The target is a bacterial TusA-related sulfurtransferase, a small protein from a family of sulfur carriers. The site is mostly helical, with some strand and loop along its edges, and the binder is a nanobody of 120 residues. Every structure here is computed, so whatever we conclude about binding is a prediction, never a measurement.

The target's sequence: MAIHYLDMLGEICPHPLHMAQAKMDKLKSGDVLVIESDFSRSVRNLLAWADKQGYKFDVEEVEKGIWQVKITKC

The starting nanobody: QVQLQESGGGSVQAGGSLRLSCVASGSVSRIDDMDWYRQAPGKQRELVAGILLRGATYYGDFVKGRFTISRDNAKNTVYLQMDSLKPEDTAVYYCAAGDGDDIFSDEDYWGHGTQVTVSS

The two are predicted to dock like this:
């Protein structure tokens, strides 16, 4: 299990989702991608995408307006 | 073409409860996820809760277990059960929906909002 980080602060659609897809494609089963974003629409789109892929995810607003999304490749 | 309509807002005393509803109509087969946002006077709009098509939920940190989002896909309706309300929860609450066919777009659907007022 490896943990990978993707900083998406200041990024807006559609670039954030493309970045996450590209990163996840390179991960191994059981690896975790940790994403930070300050744009709530990007967070929602990431979660919707992860849900459709069947990935496990956890999401937390770690600071006001700053979201941390953890996606586990299954 | 999706329309969202919120209802269930009102005034309550601190510690009270309210249940908000948001009904989607129009091209509802395009909707993937539904969310609640709120905006207090002089504040930026903030995410309260969201629910994905498969039922997964997420909440803003300030919720701390007090609110519960749920969804009835047969009725194209999302609910927000708000318990243990505080004066700080006073805001206009907006329903929003994401377009499941174009998640790469920044286009969303928004309701007109429903007022929630919590008195101390």
């Amino acid at each position: 299990m490896a943990i990978h980080y993707l900083d998406m602060l200041g990024e807006i659609c559609p670039h954030p989702l493309h970045m996450a897809q590209a990163k996840m494609d390179k991960l191994k089963s059981g690896d975790v991608l940790v994403i930070e974003s300050d744009f709530s629409r990007s967070v929602r789109n990431l979660l919707a995408w992860a849900d459709k892929q069947g990935y496990k995810f956890d999401v937390e607003e770690v600071e006001k307006g700053i979201w941390q999304v953890k996606i586990t490749k299954c | 073409q999706v329309q969202l309509q919120e209802s269930g807002g009102g005034s309550v005393q601190a510690g009270g409860s309210l249940r908000l509803s948001c009904v989607a109509s129009g091209s509802v087969s395009r909707i993937d996820d539904m969310d609640w946002y709120r905006q207090a006077p002089g504040k930026q709009r903030e995410l309260v809760a969201g629910i994905l098509l498969r039922g997964a939920t997420y909440y803003g940190d300030f919720v701390k277990g007090r609110f519960t989002i749920s969804r009835d896909n047969a009725k194209n309706t999302v609910y927000l059960q708000m318990d243990s309300l505080k004066p700080e929860d006073t805001a206009v609450y907006y329903c929003a929906a994401g377009d499941g066919d174009d998640i790469f777009s920044d286009e969303d659907y928004w309701g007109h909002g429903t007022q929630v007022t919590v008195s101390s």

Numbering runs sequentially along each chain, with no antibody scheme. In the starting model, the binder's D33, D35 and D108 form salt bridges with the target's R44, D108 also pairs with R41, and D32 pairs with K52. The binder's L52, in CDR2, rests on the target's L47, D51 and F57, while I103 and F104, in CDR3, cover the area around target L17. Each mutant is made from, and compared with, the best design so far, which we call the template.

Will the target be bound less tightly after L52->E, L53->F, R54->K and D108->L? Yes, less tightly, the prediction says. No reliable pose emerges, so there are no new contacts to read. The changes put a charge where the binder's L52 met a largely hydrophobic patch, alter two neighbours near target D51, and remove the acid that paired with R41 and R44. Any of these could contribute.

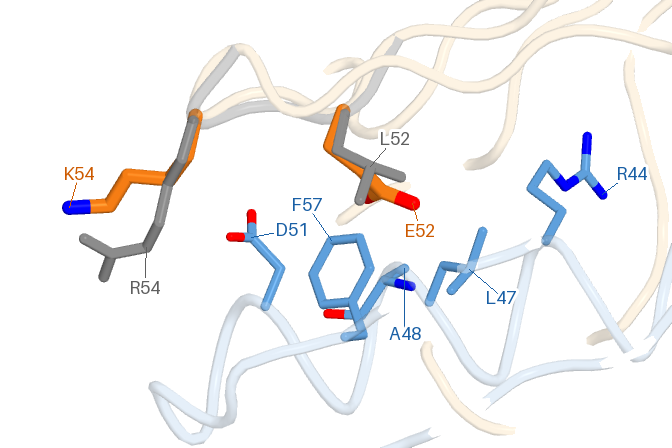
L52->E and R54->K, with the mutant laid onto the earlier pose near target R44, L47, A48, D51 and F57; old side chains are gray, new ones orange and target residues blue. In every panel, a dashed line is a polar contact in that particular model; the description keeps to bonds found in a majority of the models.

Can you tell me whether Y59->W loses or gains affinity relative to the template? Neither, as computed. Either ring at this CDR2 position only grazes the target's W67, so the larger one seems to have little to work with. Next door, the binder's Y58 trades contact with target V59 for R44.

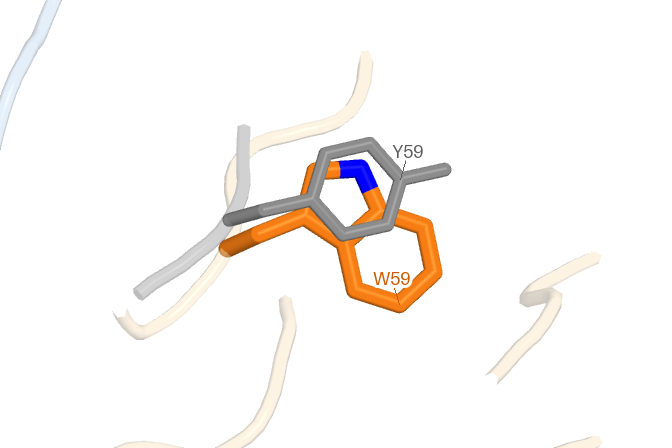
Y59->W, with no target residue close enough to be drawn.

Suppose someone swapped in D33->S, D35->F, L52->I and Y59->S. Would that be an upgrade for binding? No, a predicted downgrade. The mutant cannot be placed with confidence. Both CDR1 acids that paired with target R44 are gone, a plausible cost, but the two CDR2 changes prevent us from assigning blame.

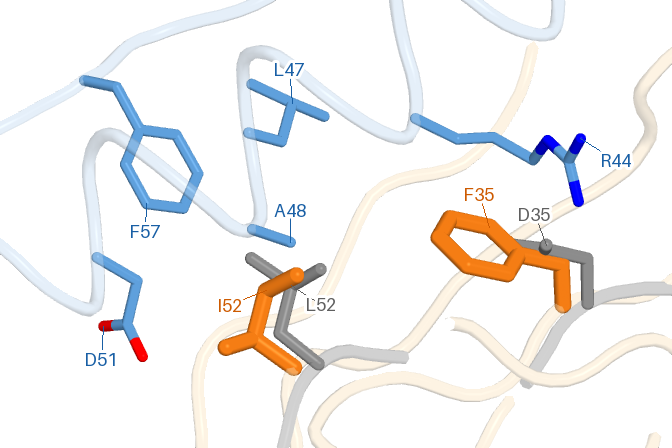
L52->I and D35->F, with target R44, L47, A48, D51 and F57.

I'm curious: does G100->Y leave the target bound more firmly than the template does? No, about as firmly in the model. This CDR3 position keeps its backbone hydrogen bond to target K52, the ring adds packing on that lysine, and the binder's S105 gains a backbone hydrogen bond to N45. There is evidently room here, though filling it brings no clear benefit.

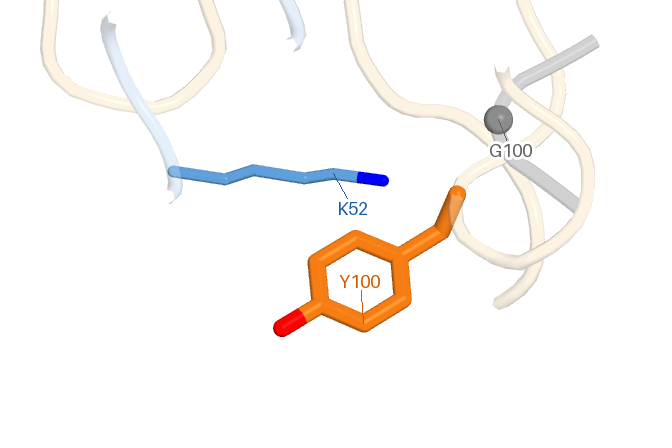
G100->Y beside target K52.

Will the target be bound less tightly after L52->F? Yes, the predicted binding is weaker. The leucine lay against the target's L47, D51 and F57, and with phenylalanine no dependable pose is found. Since this change comes alone, we can infer that being hydrophobic is not enough here: the rigid, larger ring probably fits badly.

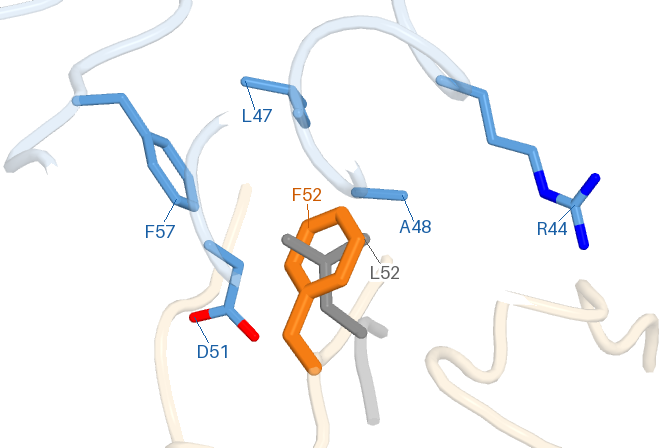
L52->F, with target R44, L47, A48, D51 and F57.

Would you say D106->N loses or gains affinity? The prediction shows neither gain nor loss. The CDR3 aspartate touched target C13 and R41 and made a backbone hydrogen bond to R41. Asparagine gives up the packing but keeps that bond, which suggests the charge is dispensable in this template.

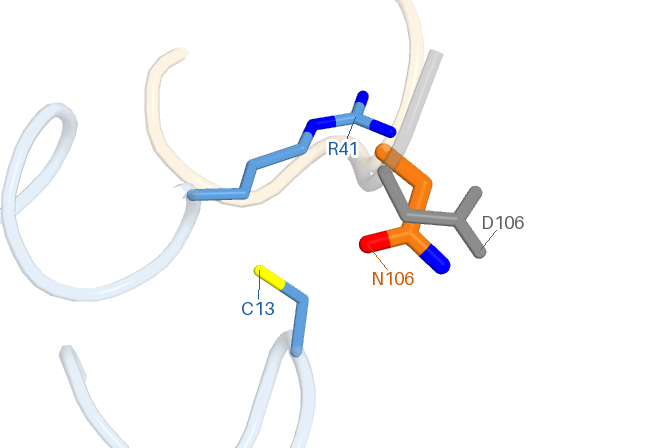
D106->N, with target C13 and R41.

Suppose we swapped in G100->N. Would that be an upgrade? Yes, a computed upgrade, and this mutant becomes the template. The backbone hydrogen bond to target K52 is unchanged. Elsewhere, the binder's framework L47 gains contact with target S40, while D33 loses its salt bridge to R44. These contacts do not readily explain the gain.

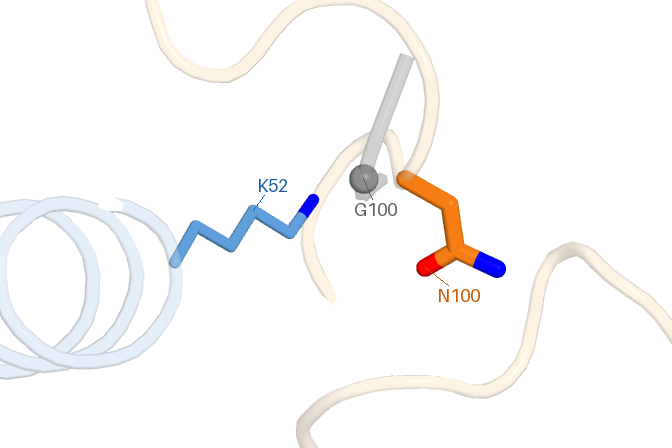
G100->N beside target K52.

Do D33->S, L52->V, R54->M and D108->S together leave the target held more firmly? No, far less firmly, by prediction. No trustworthy pose remains. The template has the binder's L52 on the patch around target F57, R54 against D51, and D33 and D108 at R44, with D108 also bridging to R41. Disturbing both regions at once may be too much, but no single change is isolated.

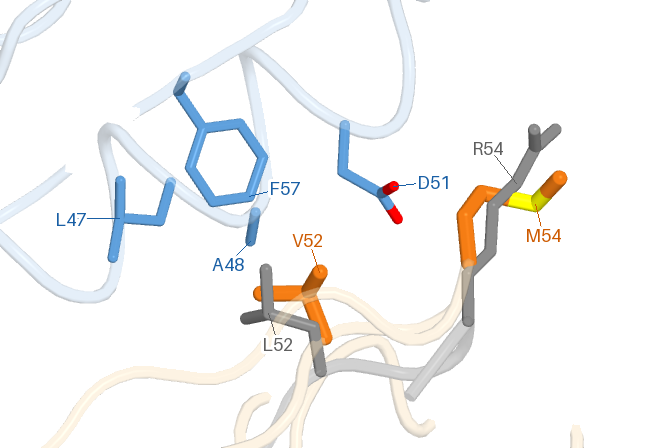
L52->V and R54->M, with target L47, A48, D51 and F57.

Will binding be less tight after D32->R, D35->M, L52->F and Y59->W? Yes, it is expected to be far weaker. Again the model settles on no convincing pose. Arginine puts a positive charge where the binder's D32 paired with target K52, and methionine cannot replace the salt bridge to R44. L52->F was already harmful alone and Y59->W neutral, but we cannot apportion the loss.

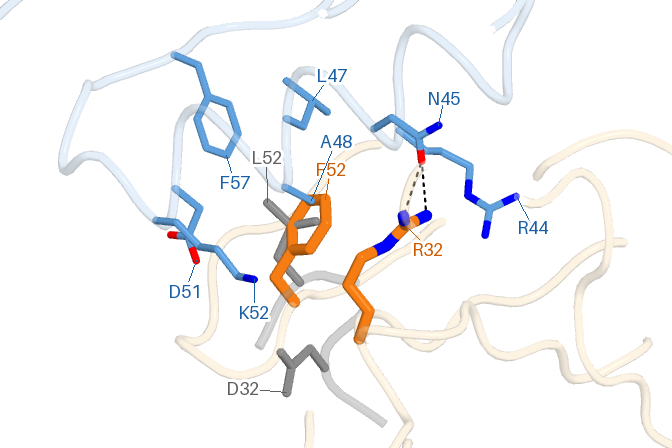
L52->F and D32->R, with target R44, N45, L47, A48, D51, K52 and F57.

What about I103->V: does it lose or gain affinity? Neither, in the calculation. Valine keeps the isoleucine's contacts with target L17 and W49 and also touches K52, while the binder's Y37 loses a hydrogen bond to S40. Either branched hydrophobic side chain appears to serve, and the template keeps isoleucine.

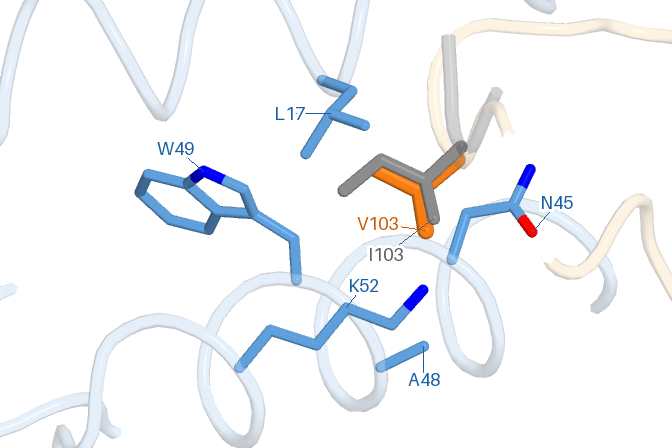
I103->V, with target L17, N45, A48, W49 and K52.

Suppose someone put in G98->L. Would binding be upgraded? Yes, the model favors it, and it joins the template. Glycine at this CDR3 position scarcely reached target R44, whereas leucine lies against both R41 and R44. The binder's Y37 and L47 also gain contact with R44, Y37 with a hydrogen bond, as D33 slips away from it. Arginine has a hydrocarbon stem beneath its charged tip, and leucine probably fills a gap beside those stems.

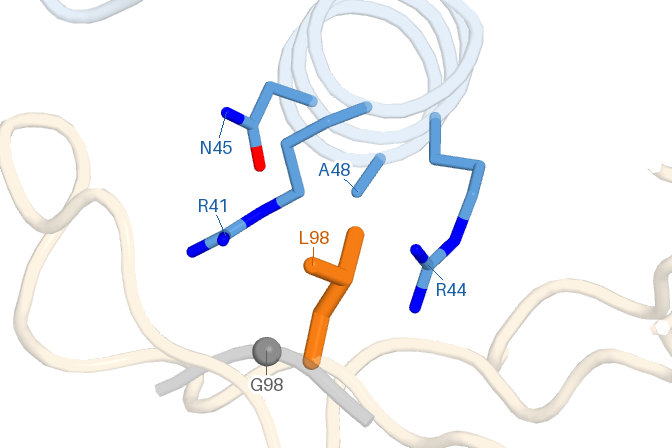
G98->L, with target R41, R44, N45 and A48.

I'd welcome your view: does D108->T leave the target bound more firmly? No, much less firmly, as modelled. The aspartate's salt bridges to target R41 and R44 give way to a hydrogen bond and packing with R44 alone. The binder's D106 picks up a salt bridge to R41, but Y37 loses its hydrogen bonds to S40 and R44. In this template, a neutral hydroxyl seems a poor substitute for the acid.

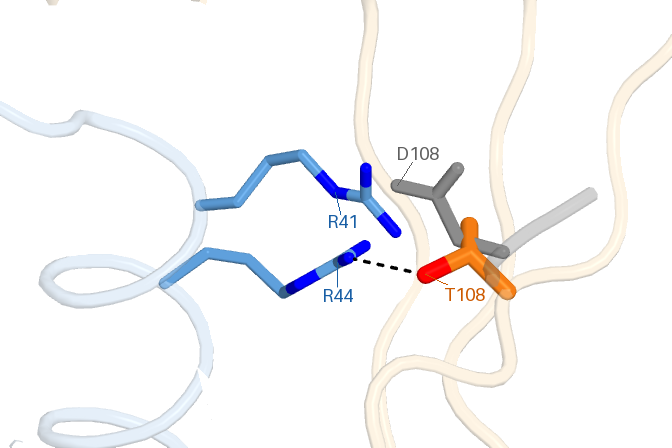
D108->T, with target R41 and R44.

Will the target be held less tightly after E107->Y? Yes, far less tightly, the computation suggests. The CDR3 glutamate made a backbone hydrogen bond to target R41, and tyrosine makes no lasting contact. The binder's Y37 also loses its hydrogen bond to R44, and the binder's L47 comes away from S40 and R44. Tyrosine has the same backbone atoms, so the loss may reflect a shifted loop or the missing negative charge near the arginines.

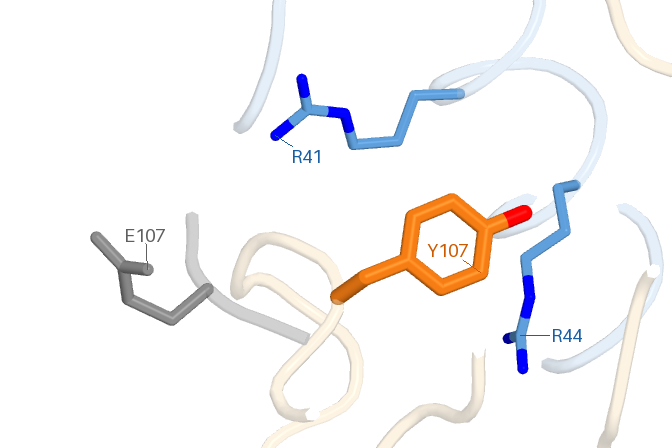
E107->Y, with the old binder laid onto the new pose, near target R41 and R44.

Could you tell me whether D33->W loses or gains affinity? It loses a great deal of predicted affinity. By now the binder's D33 only brushes target R44, yet tryptophan leaves no credible pose. The likely trouble is bulk: a residue can contribute little and still sit where space is tight.

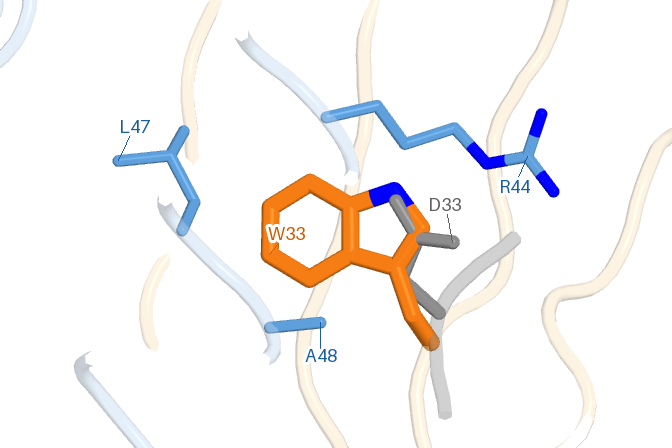
D33->W, with target R44, L47 and A48.

Suppose we made V28->T, D33->A, N100->E and D108->T together. Would that be an upgrade? Yes, a predicted upgrade, and all four changes enter the template. Position 28 has no steady target contact before or after, and A33 lightly touches target R44 and A48. The binder's E100 replaces a backbone hydrogen bond to K52 with a salt bridge, and T108 hydrogen-bonds to both R41 and R44 in place of the old salt bridges. The binder's Y37 loses its bonds to S40 and R44 but settles on R41, while Y58 gains contact with R44 and L98 with N45.

Remember that D108->T alone was very costly in the model, so its effect appears to depend on its company. The new charge pair with K52 may compensate, but none of the other three changes is tested alone.

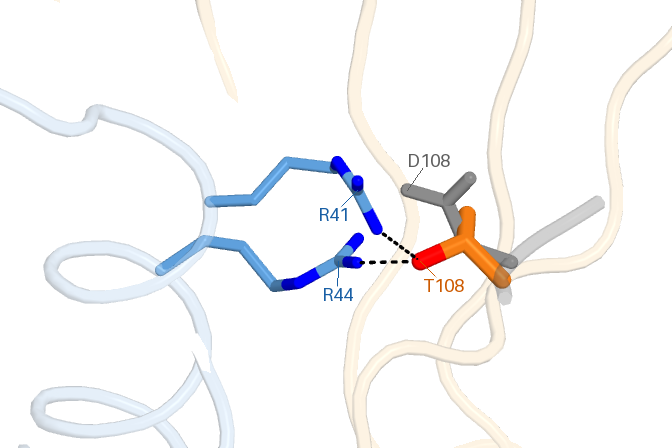
D108->T, with target R41 and R44.

Does D35->I leave the target bound more firmly than the template does? No, far less firmly in the prediction. Isoleucine still touches target R44, but the salt bridge is gone. The binder's Y37 leaves R41, and L98 and I103 lose contacts with N45. New contacts from the binder's Y37 to R44, L53 to D51 and Y58 to V59 do not make up for it. With D33 and D108 already replaced, D35 was the remaining acid paired with R44, which may be why it matters so much.

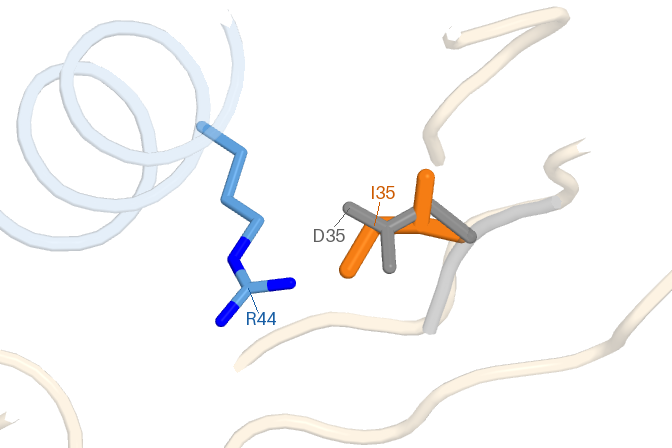
D35->I beside target R44.

Will the target be bound less tightly after A56->S? No, about equally tightly, as computed. Both small side chains at this CDR2 position rest on target F57, and the added hydroxyl appears to make little difference. Alanine stays.

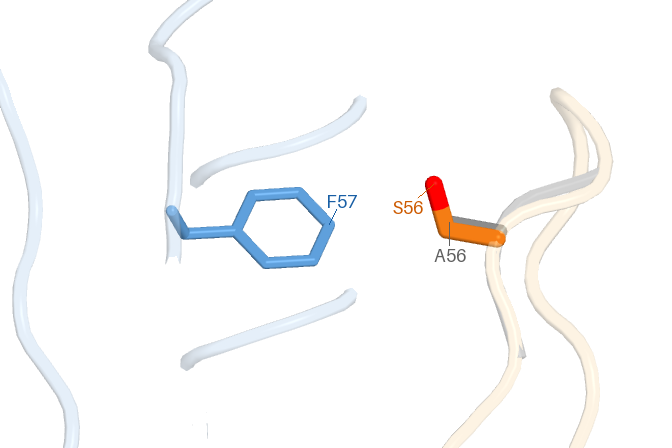
A56->S beside target F57.

The best design overall therefore carries V28->T, D33->A, G98->L, G100->E and D108->T. Its predicted binding is far better than the start's, though the modelled interface is only moderately confident.

Its sequence: QVQLQESGGGSVQAGGSLRLSCVASGSTSRIDAMDWYRQAPGKQRELVAGILLRGATYYGDFVKGRFTISRDNAKNTVYLQMDSLKPEDTAVYYCAALDEDDIFSDETYWGHGTQVTVSS

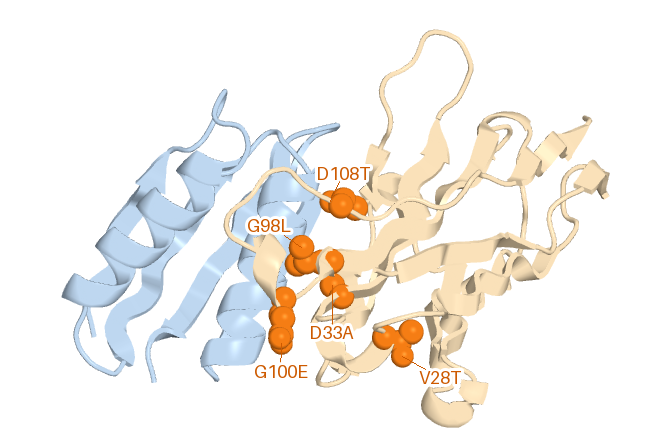
The final complex, with the target pale blue, the binder pale orange and the side chains that differ from the start as orange spheres.

So what does this target want? The predictions favor a binder that meets the target's R41 and R44 with both charge and packing: an acid at 35, leucine at 98, and support from Y37 and Y58. Position 108 supplies polar partners for those arginines, with threonine favored only alongside its companion changes. The target's K52 is met by acids at 32 and 100, although neither salt bridge is tested in isolation. Leucine at 52 and a small residue at 56 suit the patch around target F57, and I103 or V103, together with F104, covers the area around L17 and W49.

The predictions tolerate the substitutions tried singly at binder positions 56, 59, 103 and 106. They argue against a bulky residue at 33, phenylalanine at 52, tyrosine in place of E107, a hydrophobic replacement for D35, and threonine at 108 on its own.